A minibinder for an actinomycete glutathione S-transferase domain protein

The binder covered a patch of the target where two helical stretches meet neighbouring loops and strands. Leucine, valine and proline side chains make much of this surface nonpolar, with histidines, tyrosines and charged groups set among them. The target was a glutathione S-transferase domain protein from Actinomycetes, possibly a single domain of a larger protein.

Target sequence: MAAHHCELLAHICGEAEWLAAQASSAHTPPSLEEVGFIHLSAPRQVHVPANLLYAGRDDLVLLLVEPGRIEAPIRWEQGVPPAADGSLFPHLYGPLPCAAVRGARPYRPGPDGAFAPLEL

Starting binder, 66 residues: QFFFAGRPMSPEAAARFMRFAAEYRRLYRAYRRRRDNGGAAERERDERRLKNYIYYFRRFLRRLAQ

Co-folded model of the target and the binder:
């Protein structure tokens, strides 16, 4: 694929975190305080942080995020580790309003224990 | 066989751990060099990059310990 166009972005959090966010109308994960932004992904990228950080977890939720409903800046910056193909990751410099979340679904590893790319 | 927190580490995990450590050292040296000589925007960008790296590395280590 020479170029992709994605109207939605993805975010991984725990089930409990998503429930808490809905109660307060905004999701403010620990990265916002610790780093200054929320980690988002393009759908084709989301398995990368999942496999790096969340192997073995079965309580994850994948949030489908509409960036046009977010006022805070989204900057495309180098991820950790940097992608081999030079791809950047979207970082949201502010809270994620629940109104920007267009879908939420369980995100579980496959039979081999690895998370797959999100196909839309 | 490599171990972390009393648990065996696969060769793939060990290689990733070594890359994390090497990249951390490189980023920290760059941050140190620019801390006194760079502009405010560059320092903030370097600090965020280092914090983001630490965020991931700590969580990667936590995963290995479980």
């Amino acid at each position: 694929m020479a170029a992709h166009h994605c109207e939605l972005l993805a975010h991984i959090c725990g089930e409990a975190e998503w429930l808490a966010a809905q109660a307060s109308s905004a999701h403010t994960p620990p990265s916002l305080e610790e780093v200054g932004f929320i980690h988002l992904s393009a759908p084709r990228q989301v398995h990368v942080p999942a496999n790096l950080l969340y192997a073995g977890r079965d309580d994850l939720v994948l949030l489908l995020v509409e960036p046009g409903r977010i006022e805070a800046p989204i900057r495309w910056e180098q991820g950790v580790p940097p992608a081999a193909d030079g791809s950047l990751f979207p970082h949201l410099y502010g809270p994620l309003p629940c109104a920007a979340v267009r879908g939420a679904r369980p995100y579980r590893p496959g039979p081999d224990g690895a998370f797959a790319p999100l196909e839309l | 066989q490599f171990f972390f927190a009393g648990r065996p580490m696969s060769p793939e995990a060990a290689a990733r751990f070594m890359r994390f450590a090497a990249e951390y050292r490189r980023l920290y040296r760059a941050y140190r060099r620019r801390r006194d000589n760079g502009g405010a925007a560059e320092r903030e960008r370097d600090e965020r990059r280092l914090k983001n790296y630490i965020y991931y590395f700590r969580r990667f280590l936590r995963r290995l310990a479980q």

All structures and outcomes here were computed rather than measured, so they remain unverified predictions. The binder met the target mainly through its second helix, with some help from its first. Each trial put one or more substitutions into the current lead, initially the starting binder, and compared the variant with it.

Trial 1 made Y56D in the second helix, where the tyrosine lay against target H39, L52, L53 and V80. The variant came out far behind in the prediction and had no reliable bound pose. Aspartate is short, charged and costly to take out of water, so it probably suited this mostly nonpolar site poorly.

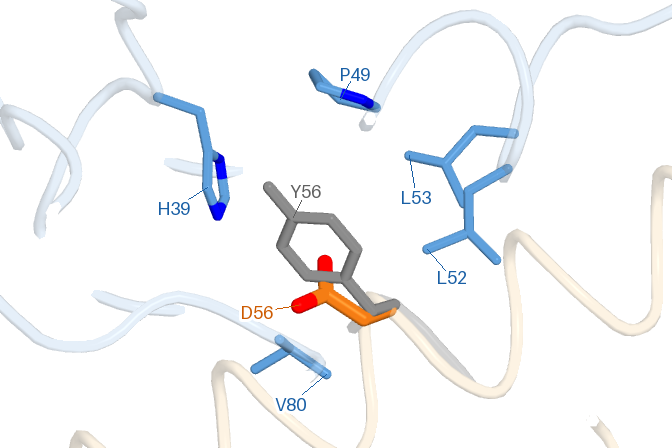
Y56D laid onto the earlier pose near target H39, L52, L53 and V80, with the old side chain gray, the new one orange and target residues blue. Throughout, dashed lines are the polar contacts of just the one model drawn; the text counts only contacts that most of the models share.

Trial 2 made R63H, late in the same helix. The arginine hydrogen-bonded to the backbone of target L52 and rested against L53 and A55. The variant ranked about level and was not kept. Histidine retained only the contact with target A55, suggesting that the arginine's other interactions were dispensable.

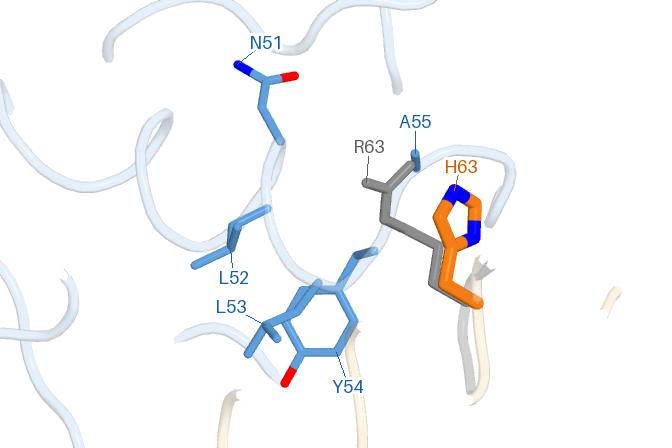
R63H beside target L52, L53 and A55.

Trial 3 combined E23K/Y56N. E23, in the first helix, grazed target P82, while Y56 lay against target H39, L52, L53 and V80. The pair ranked far lower, and the model could not place it with confidence. The effects cannot be separated, but polar asparagine at 56 was the likelier cause, which would mean that a side chain need not be charged to be unsuitable there.

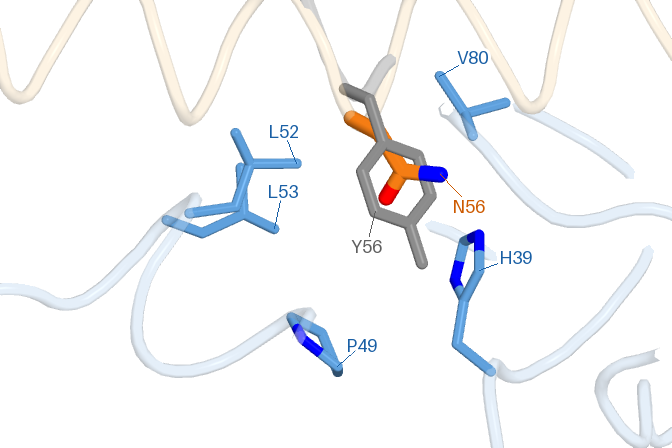
Y56N laid onto the earlier pose near target H39, L52, L53 and V80.

Trial 4 made R49V at a second-helix position that only brushed target Q78. Computed binding was essentially unchanged, and the current lead stayed. Valine made no lasting contact with the target, so the arginine had apparently contributed little.

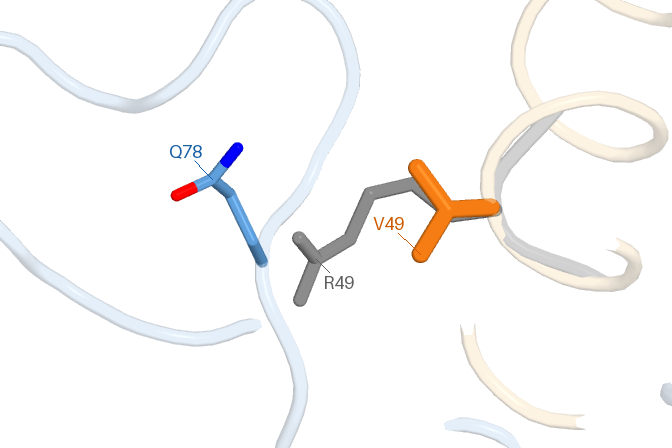
R49V near target Q78.

Trial 5 made R19A in the first helix, where the arginine had no persistent contact with the target. This variant outperformed the starting binder in silico and became the current lead. Alanine made no persistent contact either, so the interface did not explain the gain. Alanine's preference for helices, or the removal of a charge from an arginine-rich binder, may have helped.

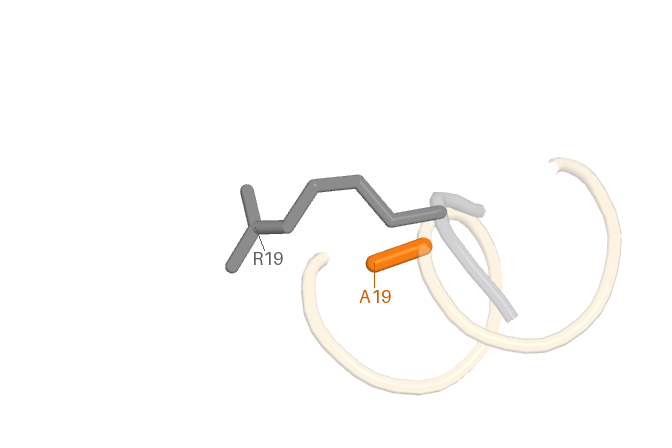
R19A, with no target residue close enough to be drawn.

Trial 6 made Y53V, replacing a second-helix tyrosine that leaned on target V80. Computed binding went up, and the substitution was carried forward. Valine still met target V80, which binder N52 now also reached, while binder R59 lost touch with target L53. A smaller nonpolar group may have let the helix settle more comfortably against this loop.

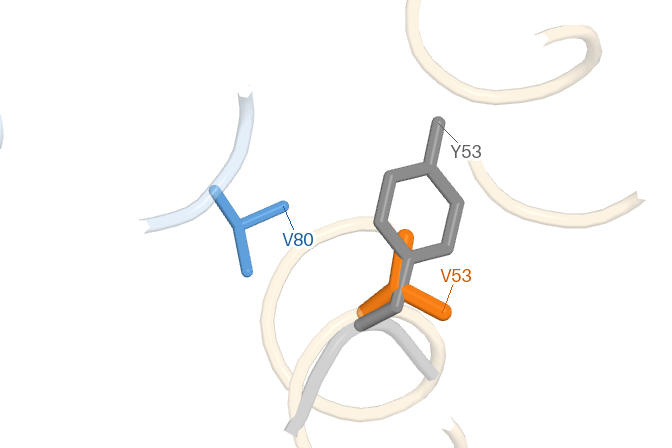
Y53V beside target V80.

Trial 7 made Y55N. This second-helix tyrosine spread across target S31, E34, V35 and H39. The variant scored far below the current lead, with no dependable placement on the target. A small amide probably could not replace the broad, flat face that the ring presented.

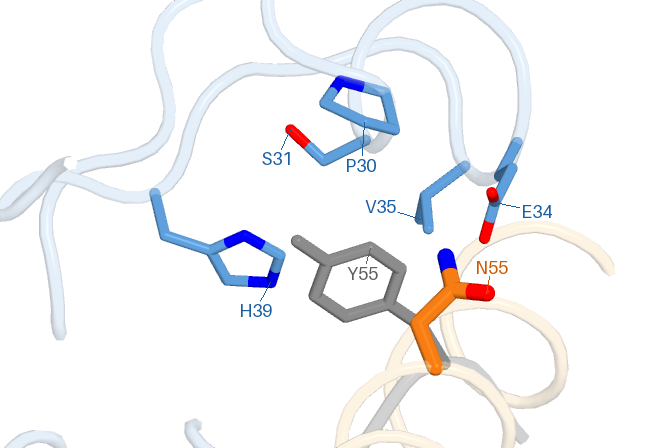
Y55N laid onto the earlier pose near target S31, E34, V35 and H39.

Trial 8 made Y56S, returning to the tyrosine among target H39, L52, L53 and V80. The variant greatly underperformed in silico, and its position on the target was uncertain. Like aspartate and asparagine, serine is small and polar, and it likely left the target's leucines without a nonpolar partner.

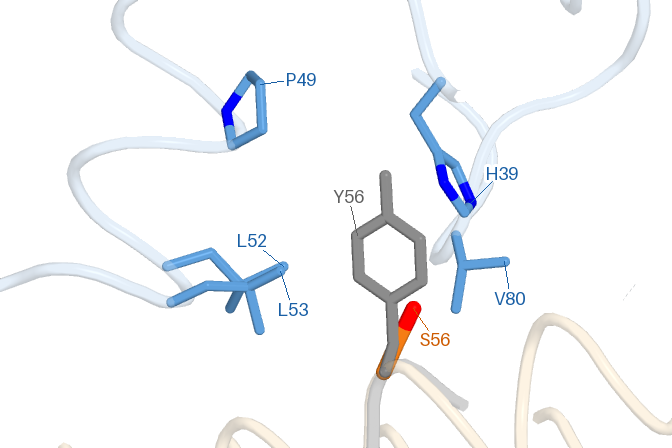
Y56S laid onto the earlier pose near target H39, L52, L53 and V80.

Trial 9 combined R48S/N52M/Y55F, all in the second helix. R48 lay against and hydrogen-bonded to target Y93, and formed a salt bridge with E77 despite the like charge of nearby R75. N52 touched target V35, F37 and V80 and hydrogen-bonded to H39, while Y55 covered target S31, E34, V35 and H39. Together the substitutions ranked far lower.

Serine gave up the arginine's interactions and only skimmed target V35. Methionine reached target H91 and phenylalanine reached P30, but binder positions 52, 55 and 56 all lost target H39. New contacts between the first helix and target P81 evidently did not compensate. Losing hold of target H39 and Y93 was a plausible cause, though no single substitution could be blamed.

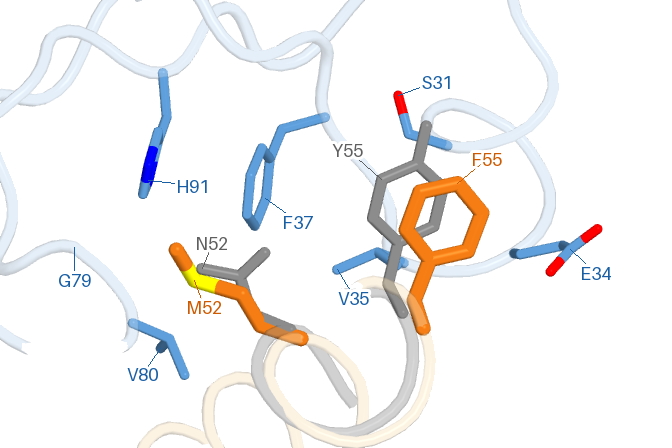
N52M/Y55F among target S31, E34, V35, F37, V80 and H91.

Trial 10 paired R26Q/Y55L. R26, in the first helix, lightly touched target Q78 and P82, and Y55 covered target S31, E34, V35 and H39. Computed binding went down sharply, and no convincing pose emerged. If position 55 was responsible, as its more extensive contacts suggested, a nonpolar side chain without a flat ring was not enough there.

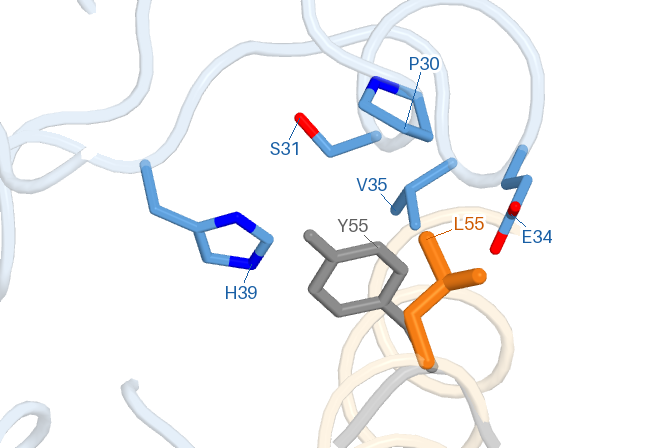
Y55L laid onto the earlier pose near target S31, E34, V35 and H39.

Trial 11 combined E23P/R49F/N52D. E23 rested on target P82, R49 brushed target Q78, and N52 sat against target V35, F37 and V80 while hydrogen-bonding to H39. The variant came out far behind in the prediction.

Phenylalanine lay against target Q78 and V80, aspartate preserved the asparagine's contacts and hydrogen bond, and proline made no stable contact. In the first helix, binder R16 lost target L52, and target V80 exchanged binder F20 for Y24. Proline may have distorted that helix, or the charge at 52 may have been costly beside nonpolar groups. The trial could not distinguish these explanations.

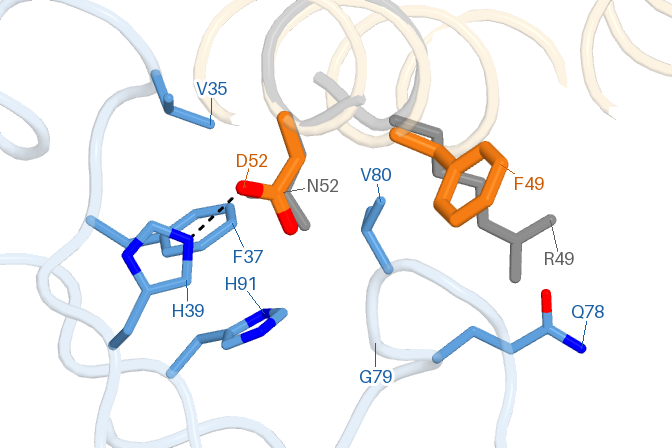
R49F/N52D near target V35, F37, H39, Q78 and V80.

Trial 12 paired Y55E/R63T. Y55 covered target S31, E34, V35 and H39, and R63 lay against target L53 and A55. The pair scored far below the current lead and could not be reliably positioned. Position 63 had already tolerated histidine, which pointed toward the glutamate. It removed the ring and would have put a negative charge near target E34.

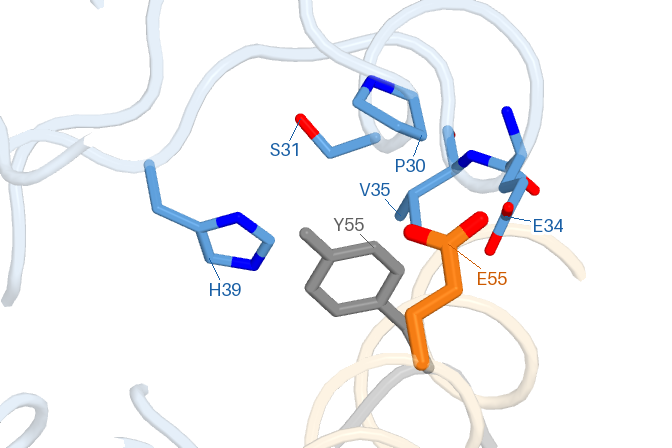
Y55E laid onto the earlier pose near target S31, E34, V35 and H39.

Trial 13 made E23L at the glutamate resting on target P82. The variant ranked neither higher nor lower to any real degree and was set aside. Leucine kept the same contact, so this peripheral spot seemed indifferent to the exchange of a charged group for a nonpolar one.

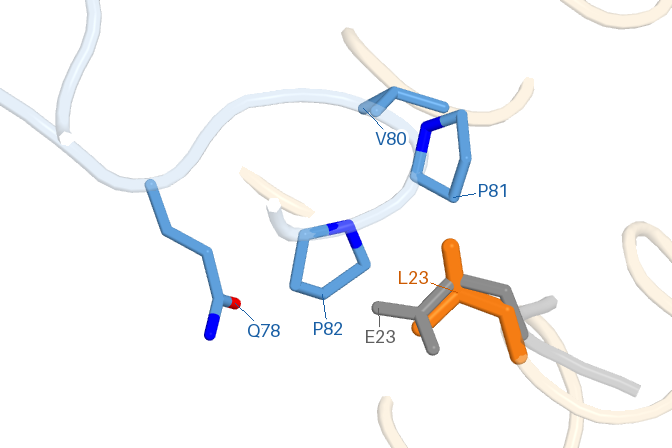
E23L near target P81 and P82.

Trial 14 made R26I, where the arginine grazed target Q78 and P82. The prediction hardly moved, and the current lead remained. Isoleucine had no regular contact with the target, while binder R63 regained its hydrogen bond to the backbone of target L52. The apparent tolerance at 26 supported the view that Y55L had caused the drop in trial 10.

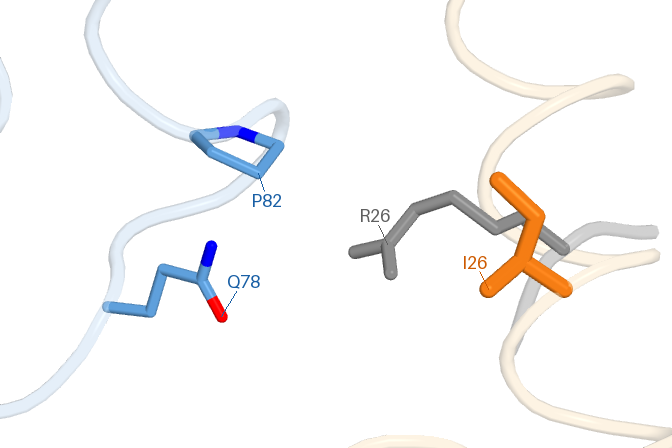
R26I near target Q78 and P82.

Trial 15 paired Y55F/R59L. Y55 covered target S31, E34, V35 and H39, and R59, a helical turn further on, formed a salt bridge with target E34. The variant ranked higher and became the current lead.

Phenylalanine kept the tyrosine's contacts and added target P30, while leucine traded the salt bridge for contact with target L53. Binder F20 reached target P81, binder R63 hydrogen-bonded to the backbone of target N51 and L52, and binder Y56 lost target L52. Broader nonpolar contact may explain the gain, though neither substitution was tested alone. The tyrosine's hydroxyl appeared unnecessary, and here, unlike in trial 9, F55 still touched target H39.

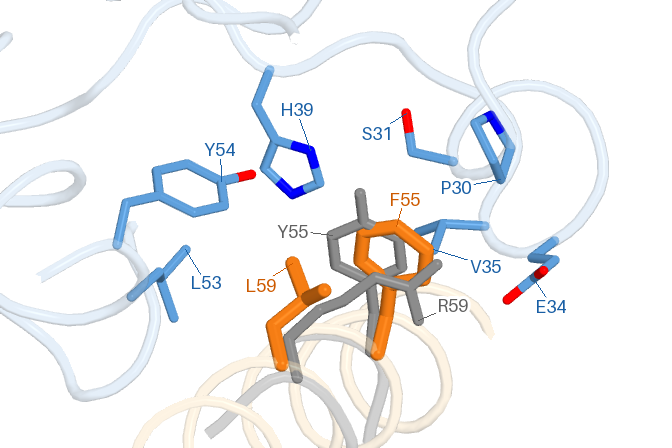
Y55F/R59L beside target P30, S31, E34, V35, H39 and L53.

Trial 16 paired E23L/F55T. E23 rested on target P82, and F55 spanned target P30, S31, E34, V35 and H39. The variant underperformed by a wide margin in silico, leaving no trustworthy pose. Because E23L alone had been neutral in the previous lead, the likely cause was threonine, which offers little surface in place of the ring.

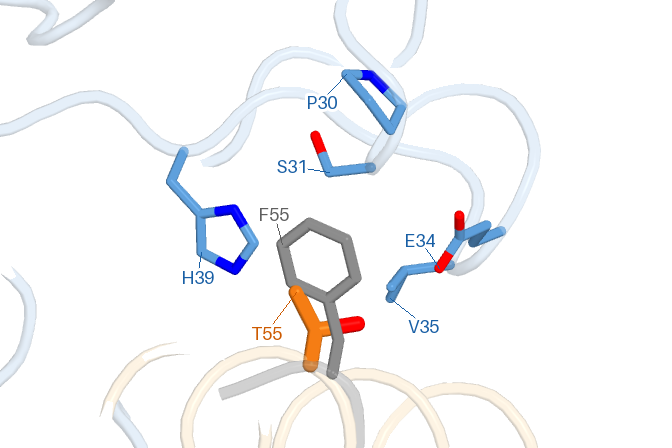
F55T laid onto the earlier pose near target P30, S31, E34, V35 and H39.

Trial 17 combined F2I/E23T/Y56V. F2, in a loop at the binder's N-terminus, had no sustained target contact, E23 rested on target P82, and Y56 lay against target H39 and L53. This combination came out ahead in the prediction and was adopted.

Isoleucine also stayed clear of the target, threonine brushed target P81 and P82, and valine preserved the contacts with target H39 and L53. Binder R48 gained target V35 and F37, while binder K51 lost target V35 and binder N52 lost target V80. The gain could not be assigned to one substitution. Still, valine was accepted where polar residues had not been in earlier leads, suggesting that nonpolar character mattered more than size at 56.

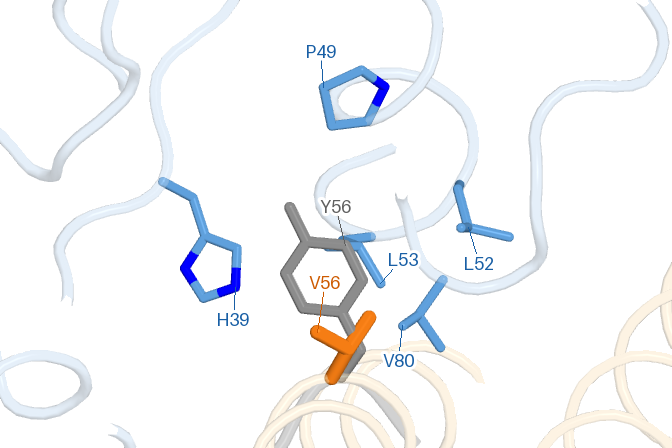
Y56V among target H39, L52, L53 and V80.

This last variant was the best overall. It carried F2I/R19A/E23T/Y53V/Y55F/Y56V/R59L, ranked far higher than the starting binder and had a confidently predicted interface.

Final binder: QIFFAGRPMSPEAAARFMAFAATYRRLYRAYRRRRDNGGAAERERDERRLKNVIFVFRLFLRRLAQ

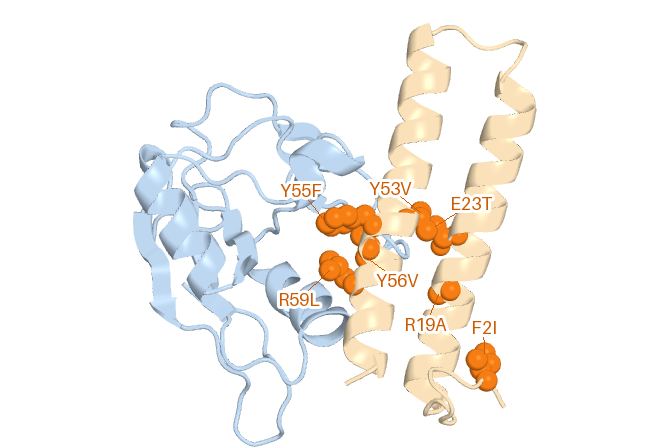
The final complex, with the target pale blue, the binder pale orange and side chains that differ from the start as orange spheres.

The predictions favor an interface carried by binder positions 55 and 56. Position 55 suited an aromatic ring lying across target P30, S31, E34, V35 and H39, and every variant without one ranked far lower. Position 56 suited tyrosine or valine against target H39 and L53, whereas small polar or acidic residues appear best avoided.

Around that core, the predictions favor nonpolar cover for the target's leucines and its V80 loop. In the final model, binder V53 met target V80, binder L59 met target L53, binder F60 met target L52, and binder F20 bridged target L52, V80 and P81. Binder R58 supplied a salt bridge to target E34. The hydrogen bonds from binder N52 to target H39 and from binder R48 to target Y93 seem worth keeping, although those positions were only changed in combinations. Binder positions 23, 26, 49 and 63 tolerated the single substitutions tried, and alanine was preferred to arginine at 19, but proline within the first helix remains a likely risk.